How does a small helical protein grip a surface where greasy side chains, exposed backbone and charged groups lie side by side? It must bury the grease without stripping water from polar groups that find no new partner. That is the problem posed by this site on EthD, the ethyl tert-butyl ether degradation protein from Pseudomonadota.

Our target: MINLTVLYPQPDDVEKFESDYADHIKLFHKRTGLPNDVKPYTVTRFAHGPQGKPPYYLMFSMPFDSAEALELAMTSPGMQAVAADVNRISTWGAPTVLIGQSD

Our starting minibinder: SKEEKYRDPFLALSAITDLLEEGKKISEEALRTLEEAIRKFPGLEEAYEKVLRAIREGKKPIEELEKLKEEVRREAQ

Predicted structure:
Amino acid sequence: MINLTVLYPQPDDVEKFESDYADHIKLFHKRTGLPNDVKPYTVTRFAHGPQGKPPYYLMFSMPFDSAEALELAMTSPGMQAVAADVNRISTWGAPTVLIGQSD
Amino acid sequence: SKEEKYRDPFLALSAITDLLEEGKKISEEALRTLEEAIRKFPGLEEAYEKVLRAIREGKKPIEELEKLKEEVRREAQ
Repeated sequence: MINLTVLYPQPDDVEKFESDYADHIKLFHKRTGLPNDVKPYTVTRFAHGPQGKPPYYLMFSMPFDSAEALELAMTSPGMQAVAADVNRISTWGAPTVLIGQSD
Repeated sequence: SKEEKYRDPFLALSAITDLLEEGKKISEEALRTLEEAIRKFPGLEEAYEKVLRAIREGKKPIEELEKLKEEVRREAQ
């Protein structure tokens, strides 16, 4: 599996971030055409950690069957618009974008 | 799971539709990637071949691509 992962830093205003993120996910479904009830990704929130507040608040992760499938999706105009919207919503620091391989 | 089966075919179809709407050419690699994703749905081969032929002829088969997306949605349920 090839995973696209986006990590957002801890926001100063969680309610504003959650509102912006909800709009971001609506844009994602609109530009990909995914039905709202089909969510081939996970969203994990990190409000607390064993050593206090962790450096990231939210992780988006979406697996692809191949690097070619990920590359095709990421080159599309719709996914490029979604990627640009990350900058609008991540106002408390730059997001971290990772492409990983999982077993 | 239906999310796993739906993801790659639907995202490939949507990417190709977007590229066509932007007036971009569709590479043979992109078409092969779509074919590999659609192979999970053996009832869709004829519909895919119509789309493939139209794209190779320089056409923009948007309605056919939207129909394929709906058929993938239906098959994933």

All structures and binding outcomes here are computational estimates; none has been measured. Each step mutates the parent, meaning the best design so far, and mutations always belong to the binder.

Would swapping the parent for the E3→K, L11→E variant improve our hit?

Result: No, a large predicted setback. In the parent, E3 rests on target P40, and L11 on target T32, M62 and F64. The variant cannot be placed reliably. Burying a carboxylate in that largely nonpolar patch is a likely cost, though the charge reversal at position 3 may contribute.

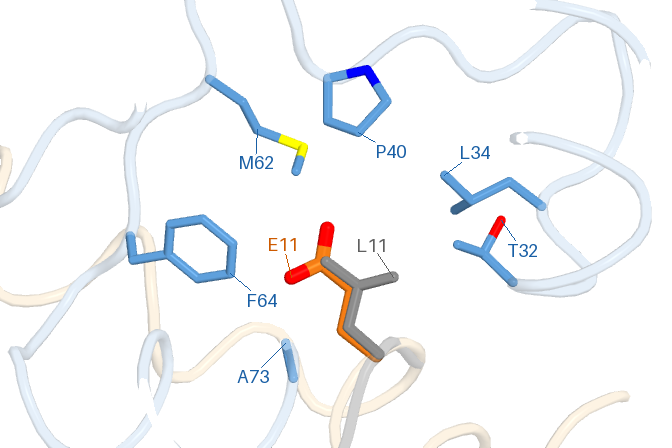
L11→E on the parent's pose near target T32, M62 and F64, with the old side chain gray, the new one orange and target residues blue. In every panel, a dashed line is a polar contact in that particular model; the description keeps to bonds found in a majority of the models.

Is the binder improved by R7→F with D18→L?

Result: It appears not; predicted binding worsens. R7 forms a salt bridge with target D65 and a hydrogen bond to the target's P63 backbone, while D18 bonds to the backbone of target G78. No trustworthy pose emerges, but neither new side chain can make such bonds.

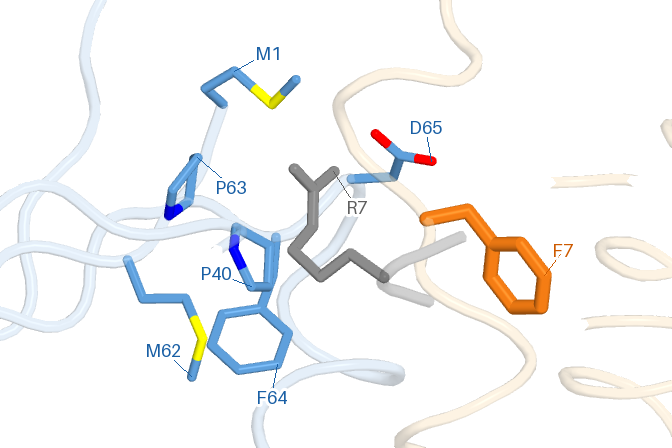
R7→F on the parent's pose, near target P40, P63 and D65.

Is F10→L with E22→F deleterious to binding?

Result: No, it is computed to be neutral, and the parent stays. L10 keeps target L34 but drops G33, while F22 meets target P77 as E22 did. Binder Y6 loses some contacts and A30 gains target L72. A ring at position 10 seems dispensable.

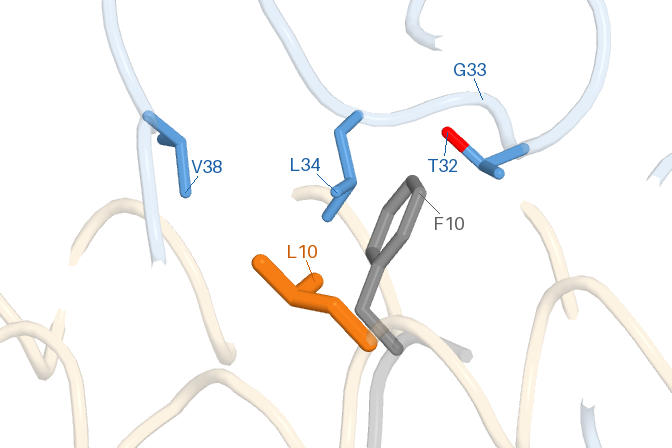
F10→L beside target G33 and L34.

Would trading the parent for A15→Y with D18→V help?

Result: No, the prediction is a severe setback. A15 sits against target L72, and D18 against target P77 and G78. Tyrosine may crowd the interface, and valine's side chain cannot hydrogen-bond, but we have no dependable pose to check.

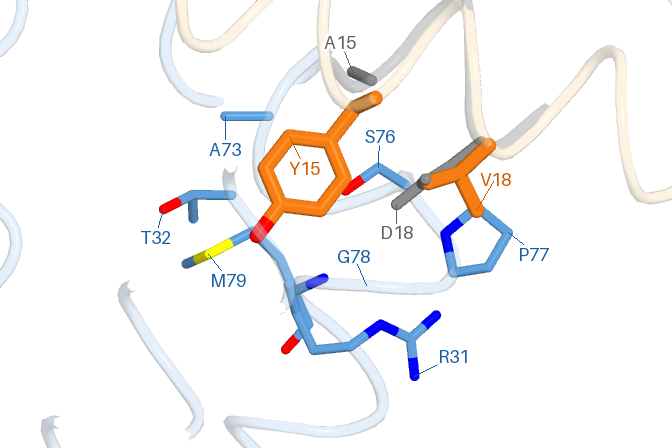
A15→Y and D18→V on the parent's pose, near target A73, P77 and G78.

Do D8→E and A12→I improve the binder?

Result: It appears not; predicted binding hardly changes, so we keep the parent. E8 retains the bond to target D65's backbone and adds target F64. I12 settles on target A69 and L72, where alanine only grazed L72. Binder Y6 loses its contacts, perhaps cancelling those gains.

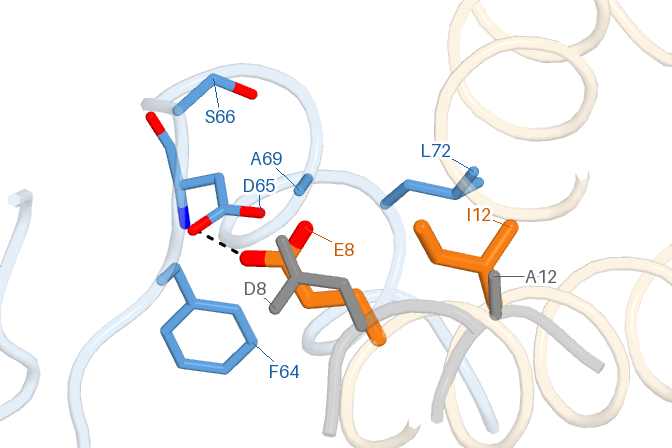
D8→E and A12→I beside target F64, D65, A69 and L72.

Is F10→K with T33→L deleterious?

Result: Yes, strongly so in the prediction. F10 covers target G33 and L34, and T33, on the binder's second helix, touches target A69 and L72. The variant's placement is uncertain. Lysine may suit the nonpolar contact poorly, or leucine may fit badly.

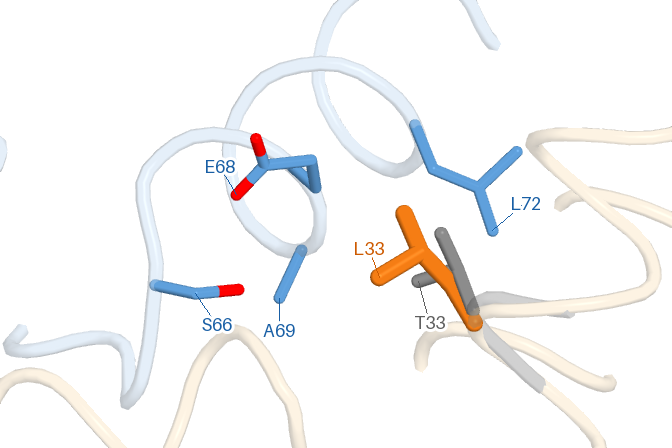
T33→L on the parent's pose, near target E68, A69 and L72.

Would F10→K paired with E22→R give us a better hit?

Result: No, another large computed setback, again without a reliable pose. The parent's E22 leans on target P77. Because F10→K recurs, suspicion falls on placing a charge against target L34, although that mutation is never tested alone.

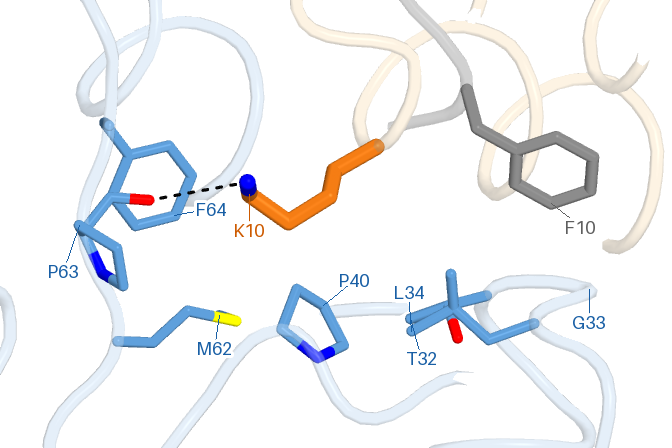
F10→K near target T32, G33 and L34.

Is the binder improved by E22→I and R73→F?

Result: It appears not; modelled binding worsens sharply. E22 and R73 rest on target P77 and P35, respectively. Prolines might seem to welcome nonpolar partners, yet no convincing complex forms, and the old contacts do not explain why.

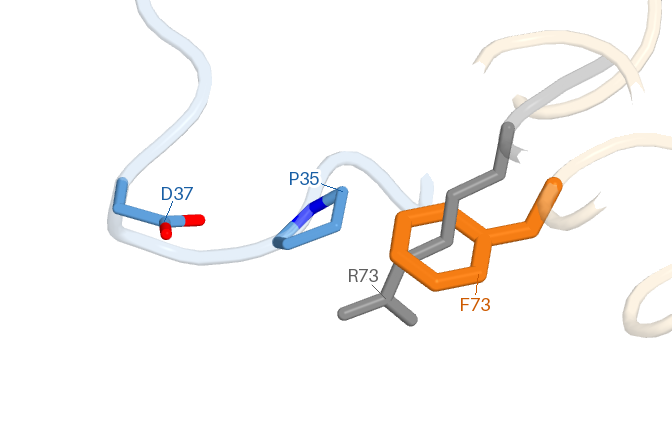
R73→F near target P35 and D37.

Do T33→Y and E66→L harm binding?

Result: Yes, they are predicted to be deleterious. Binder E66 has no steady target contact, whereas T33 faces target A69 and L72. Tyrosine may be too large there, though the pose is unresolved and an indirect effect of E66→L remains possible.

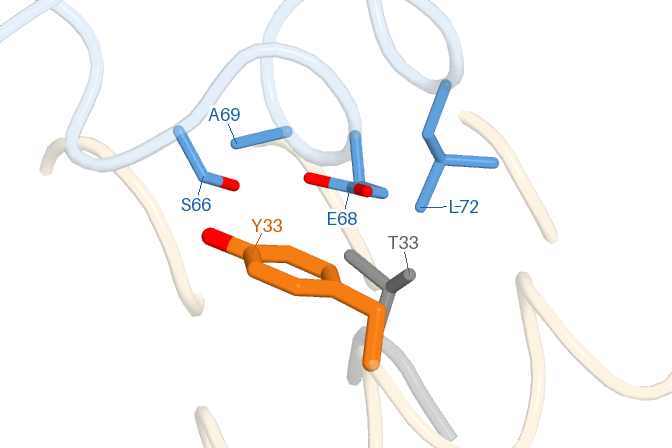
T33→Y near target E68, A69 and L72.

Would we gain by adopting D8→L with L11→A?

Result: No, we expect a major setback. Leucine cannot reproduce D8's hydrogen bond to the target's D65 backbone, and alanine probably falls short of target M62 and F64, which L11 reaches. With no credible pose, either loss could be responsible.

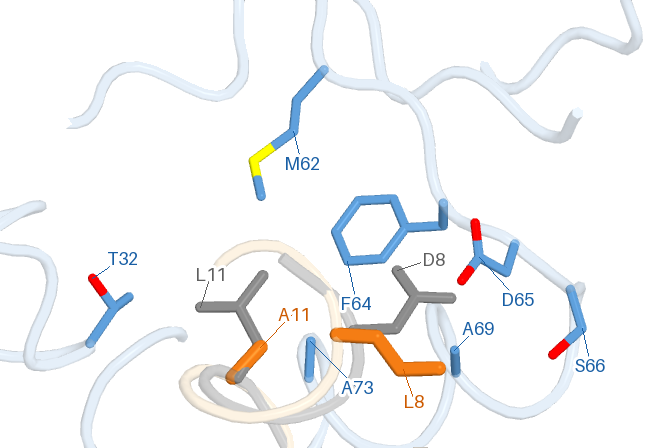
D8→L and L11→A near target M62, F64 and D65.

Is the binder improved by F10→M and L11→I?

Result: It appears so; predicted binding improves, and this becomes the parent. M10 keeps target G33 and L34, while I11 keeps target T32, M62 and F64 and adds A73. Binder D18 gains a salt bridge with target R31, though Y6 loses contacts. The pair seems to refine the fit while staying nonpolar.

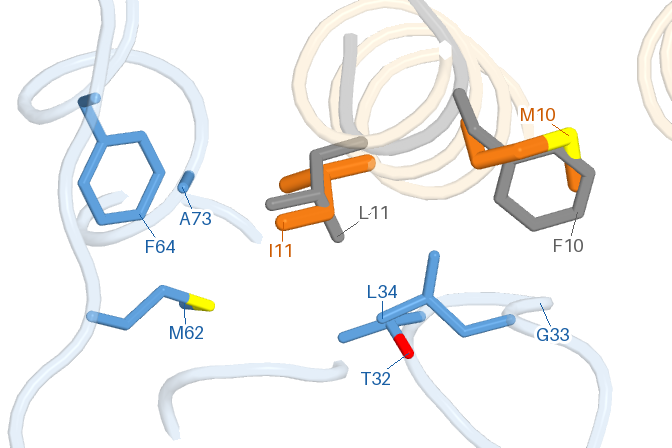
F10→M and L11→I among target L34, M62, F64 and A73.

Is D8→E with T33→V deleterious?

Result: No; it is computed to be advantageous, and both mutations carry forward. E8 keeps its backbone bond and reaches target F64. V33 adds target E68 to A69 and L72, and binder Y6 regains target V38. Valine is about threonine's size but lacks the hydroxyl, which plausibly suits this patch. Since D8→E earlier belonged to a neutral pair, valine may matter more, but nothing isolates it.

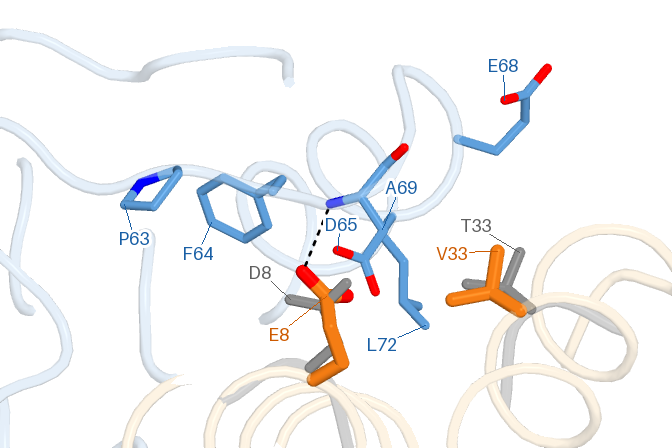
D8→E and T33→V beside target F64, D65, E68 and L72.

Would swapping the parent for the Y6→L, I38→L variant improve our hit?

Result: Yes, a large predicted improvement, giving a new parent. Y6, whose contacts vary between models, here lies against target L34, P35 and V38; L6 keeps P35 and V38. Binder K2 now reaches target V38, while E8 leaves target F64. The smaller leucine may let the helix sit better against this loop. Binder position 38 has no steady target contact before or after, but could act through the fold.

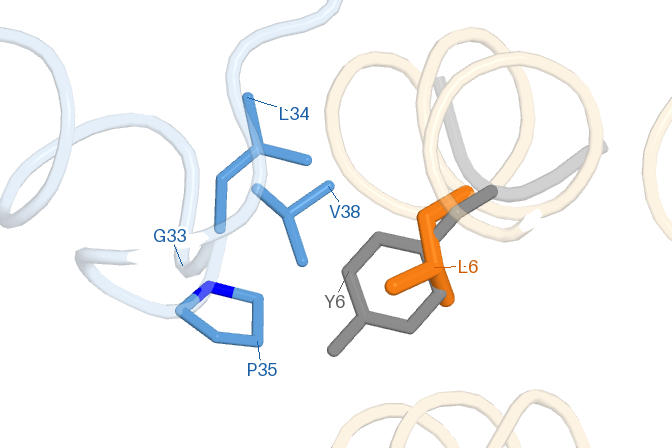
Y6→L beside target L34, P35 and V38.

Do E3→F and I11→K improve this binder?

Result: It appears not; computed binding falls steeply. E3 lies along target V38, K39 and P40, whereas F3 merely brushes target D37. K11 keeps target M62 and F64 but loses T32 and A73. It bonds to the target's P63 backbone, and binder R7 loses its own bond there. As with glutamate, charge at position 11 looks costly, though position 3 changes both times.

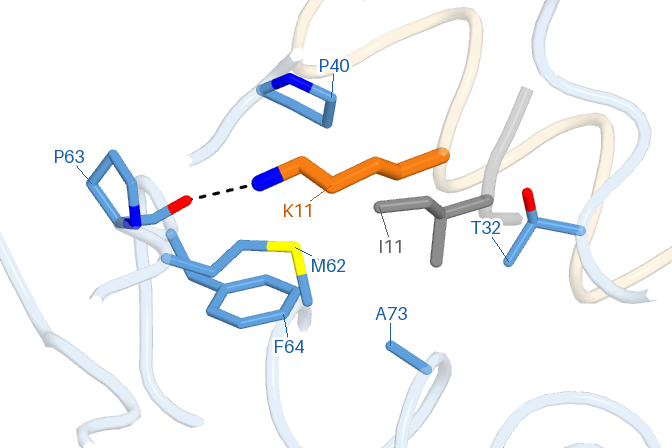
I11→K among target P40, M62, P63 and F64.

Is E3→Q with E22→D deleterious?

Result: No, it is neutral in the prediction, and the parent stands. Q3 keeps E3's contacts and adds a hydrogen bond to target K39's backbone, while D22 still touches target P77. A new hydrogen bond may earn little when it replaces one to water.

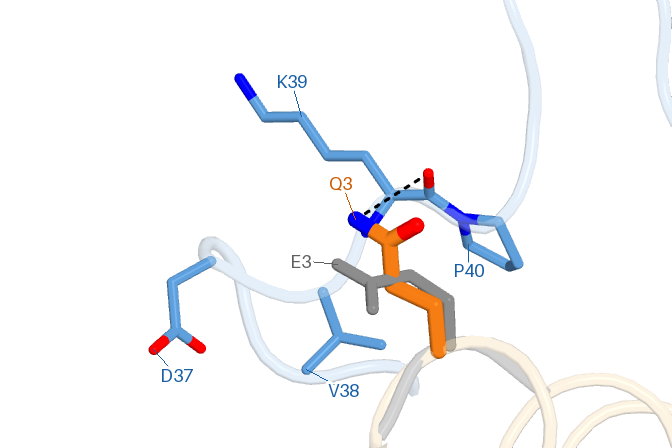
E3→Q beside target V38, K39 and P40.

Would S14→L with E22→Q serve us better than the parent?

Result: No, a large modelled setback. Q22 preserves the contact with target P77. L14 touches target R31 and T32 but gives up serine's hydrogen bond to the T32 backbone. Replacing that small polar partner with bulk is the likelier cause.

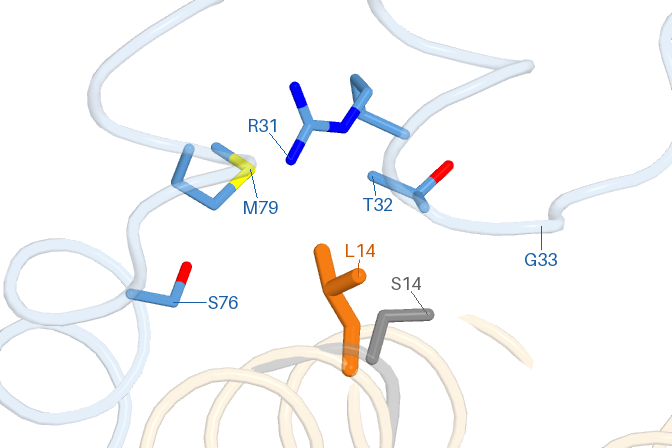
S14→L beside target R31 and T32.

Is the binder improved by L6→Y and M10→F?

Result: It appears not; restoring these starting residues greatly weakens predicted binding. F10 adds target P35, but Y6 only skims target L34 and V38, and binder K2 loses target V38. This fits the idea that the loop prefers slimmer side chains to a pair of rings.

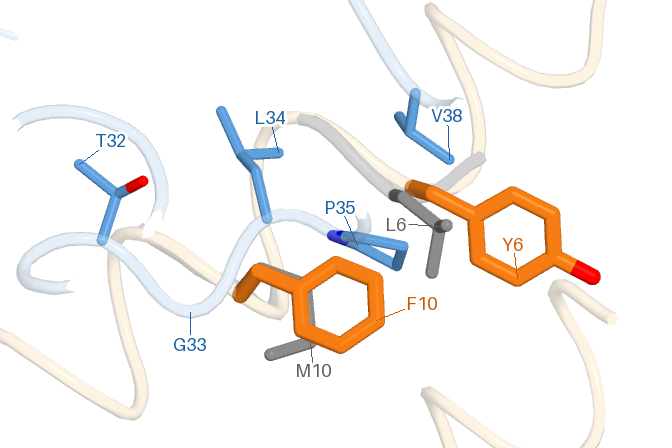
L6→Y and M10→F beside target G33, L34, P35 and V38.

Are E3→D and A15→M deleterious together?

Result: Yes, severely, by prediction. Yet D3 keeps E3's contacts and bonds to target K39's backbone, and M15 extends beyond target L72 to A73, S76 and M79. These contacts do not explain the loss. Crowding at position 15 is a guess that also fits the earlier tyrosine.

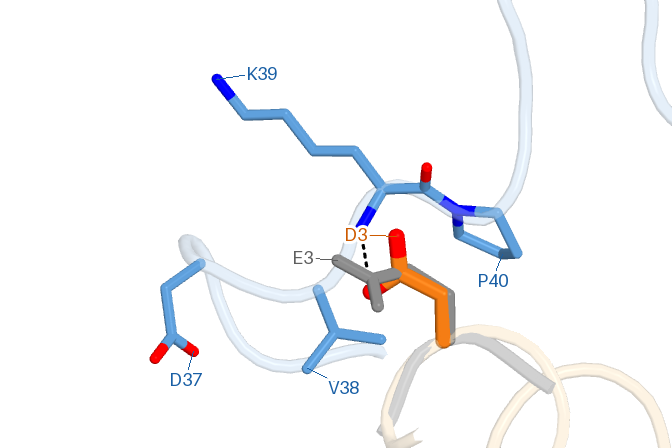
E3→D beside target V38, K39 and P40.

The best design overall comes from the Y6→L, I38→L step and also carries D8→E, F10→M, L11→I and T33→V. It is predicted to bind far better than the start.

Its sequence: SKEEKLREPMIALSAITDLLEEGKKISEEALRVLEEALRKFPGLEEAYEKVLRAIREGKKPIEELEKLKEEVRREAQ

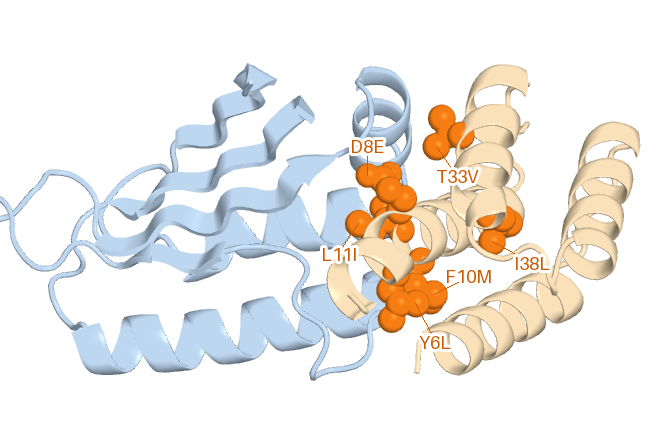
The final complex, with the target pale blue, the binder pale orange and side chains that differ from the start as orange spheres.

So what does this target want? The predictions favor medium-sized nonpolar side chains along the binder's first helix: L6 against target P35 and V38, M10 against target G33 and L34, and I11 against target M62, F64 and A73. Beside target L72, they favor compact residues, the binder's A15 and V33.

They also favor keeping the polar partners. Binder R7, E8, S14 and D18 bond to the target backbone at P63, D65, T32 and G78, respectively. Salt bridges join binder R7 and K40 to target D65, and binder D18 to target R31.

Because the mutations come in pairs, the warnings are inferences: avoid charge at binder positions 10 and 11, bulk at 14, 15 and 33, paired rings at 6 and 10, and trading hydrogen bonds to the target backbone for grease.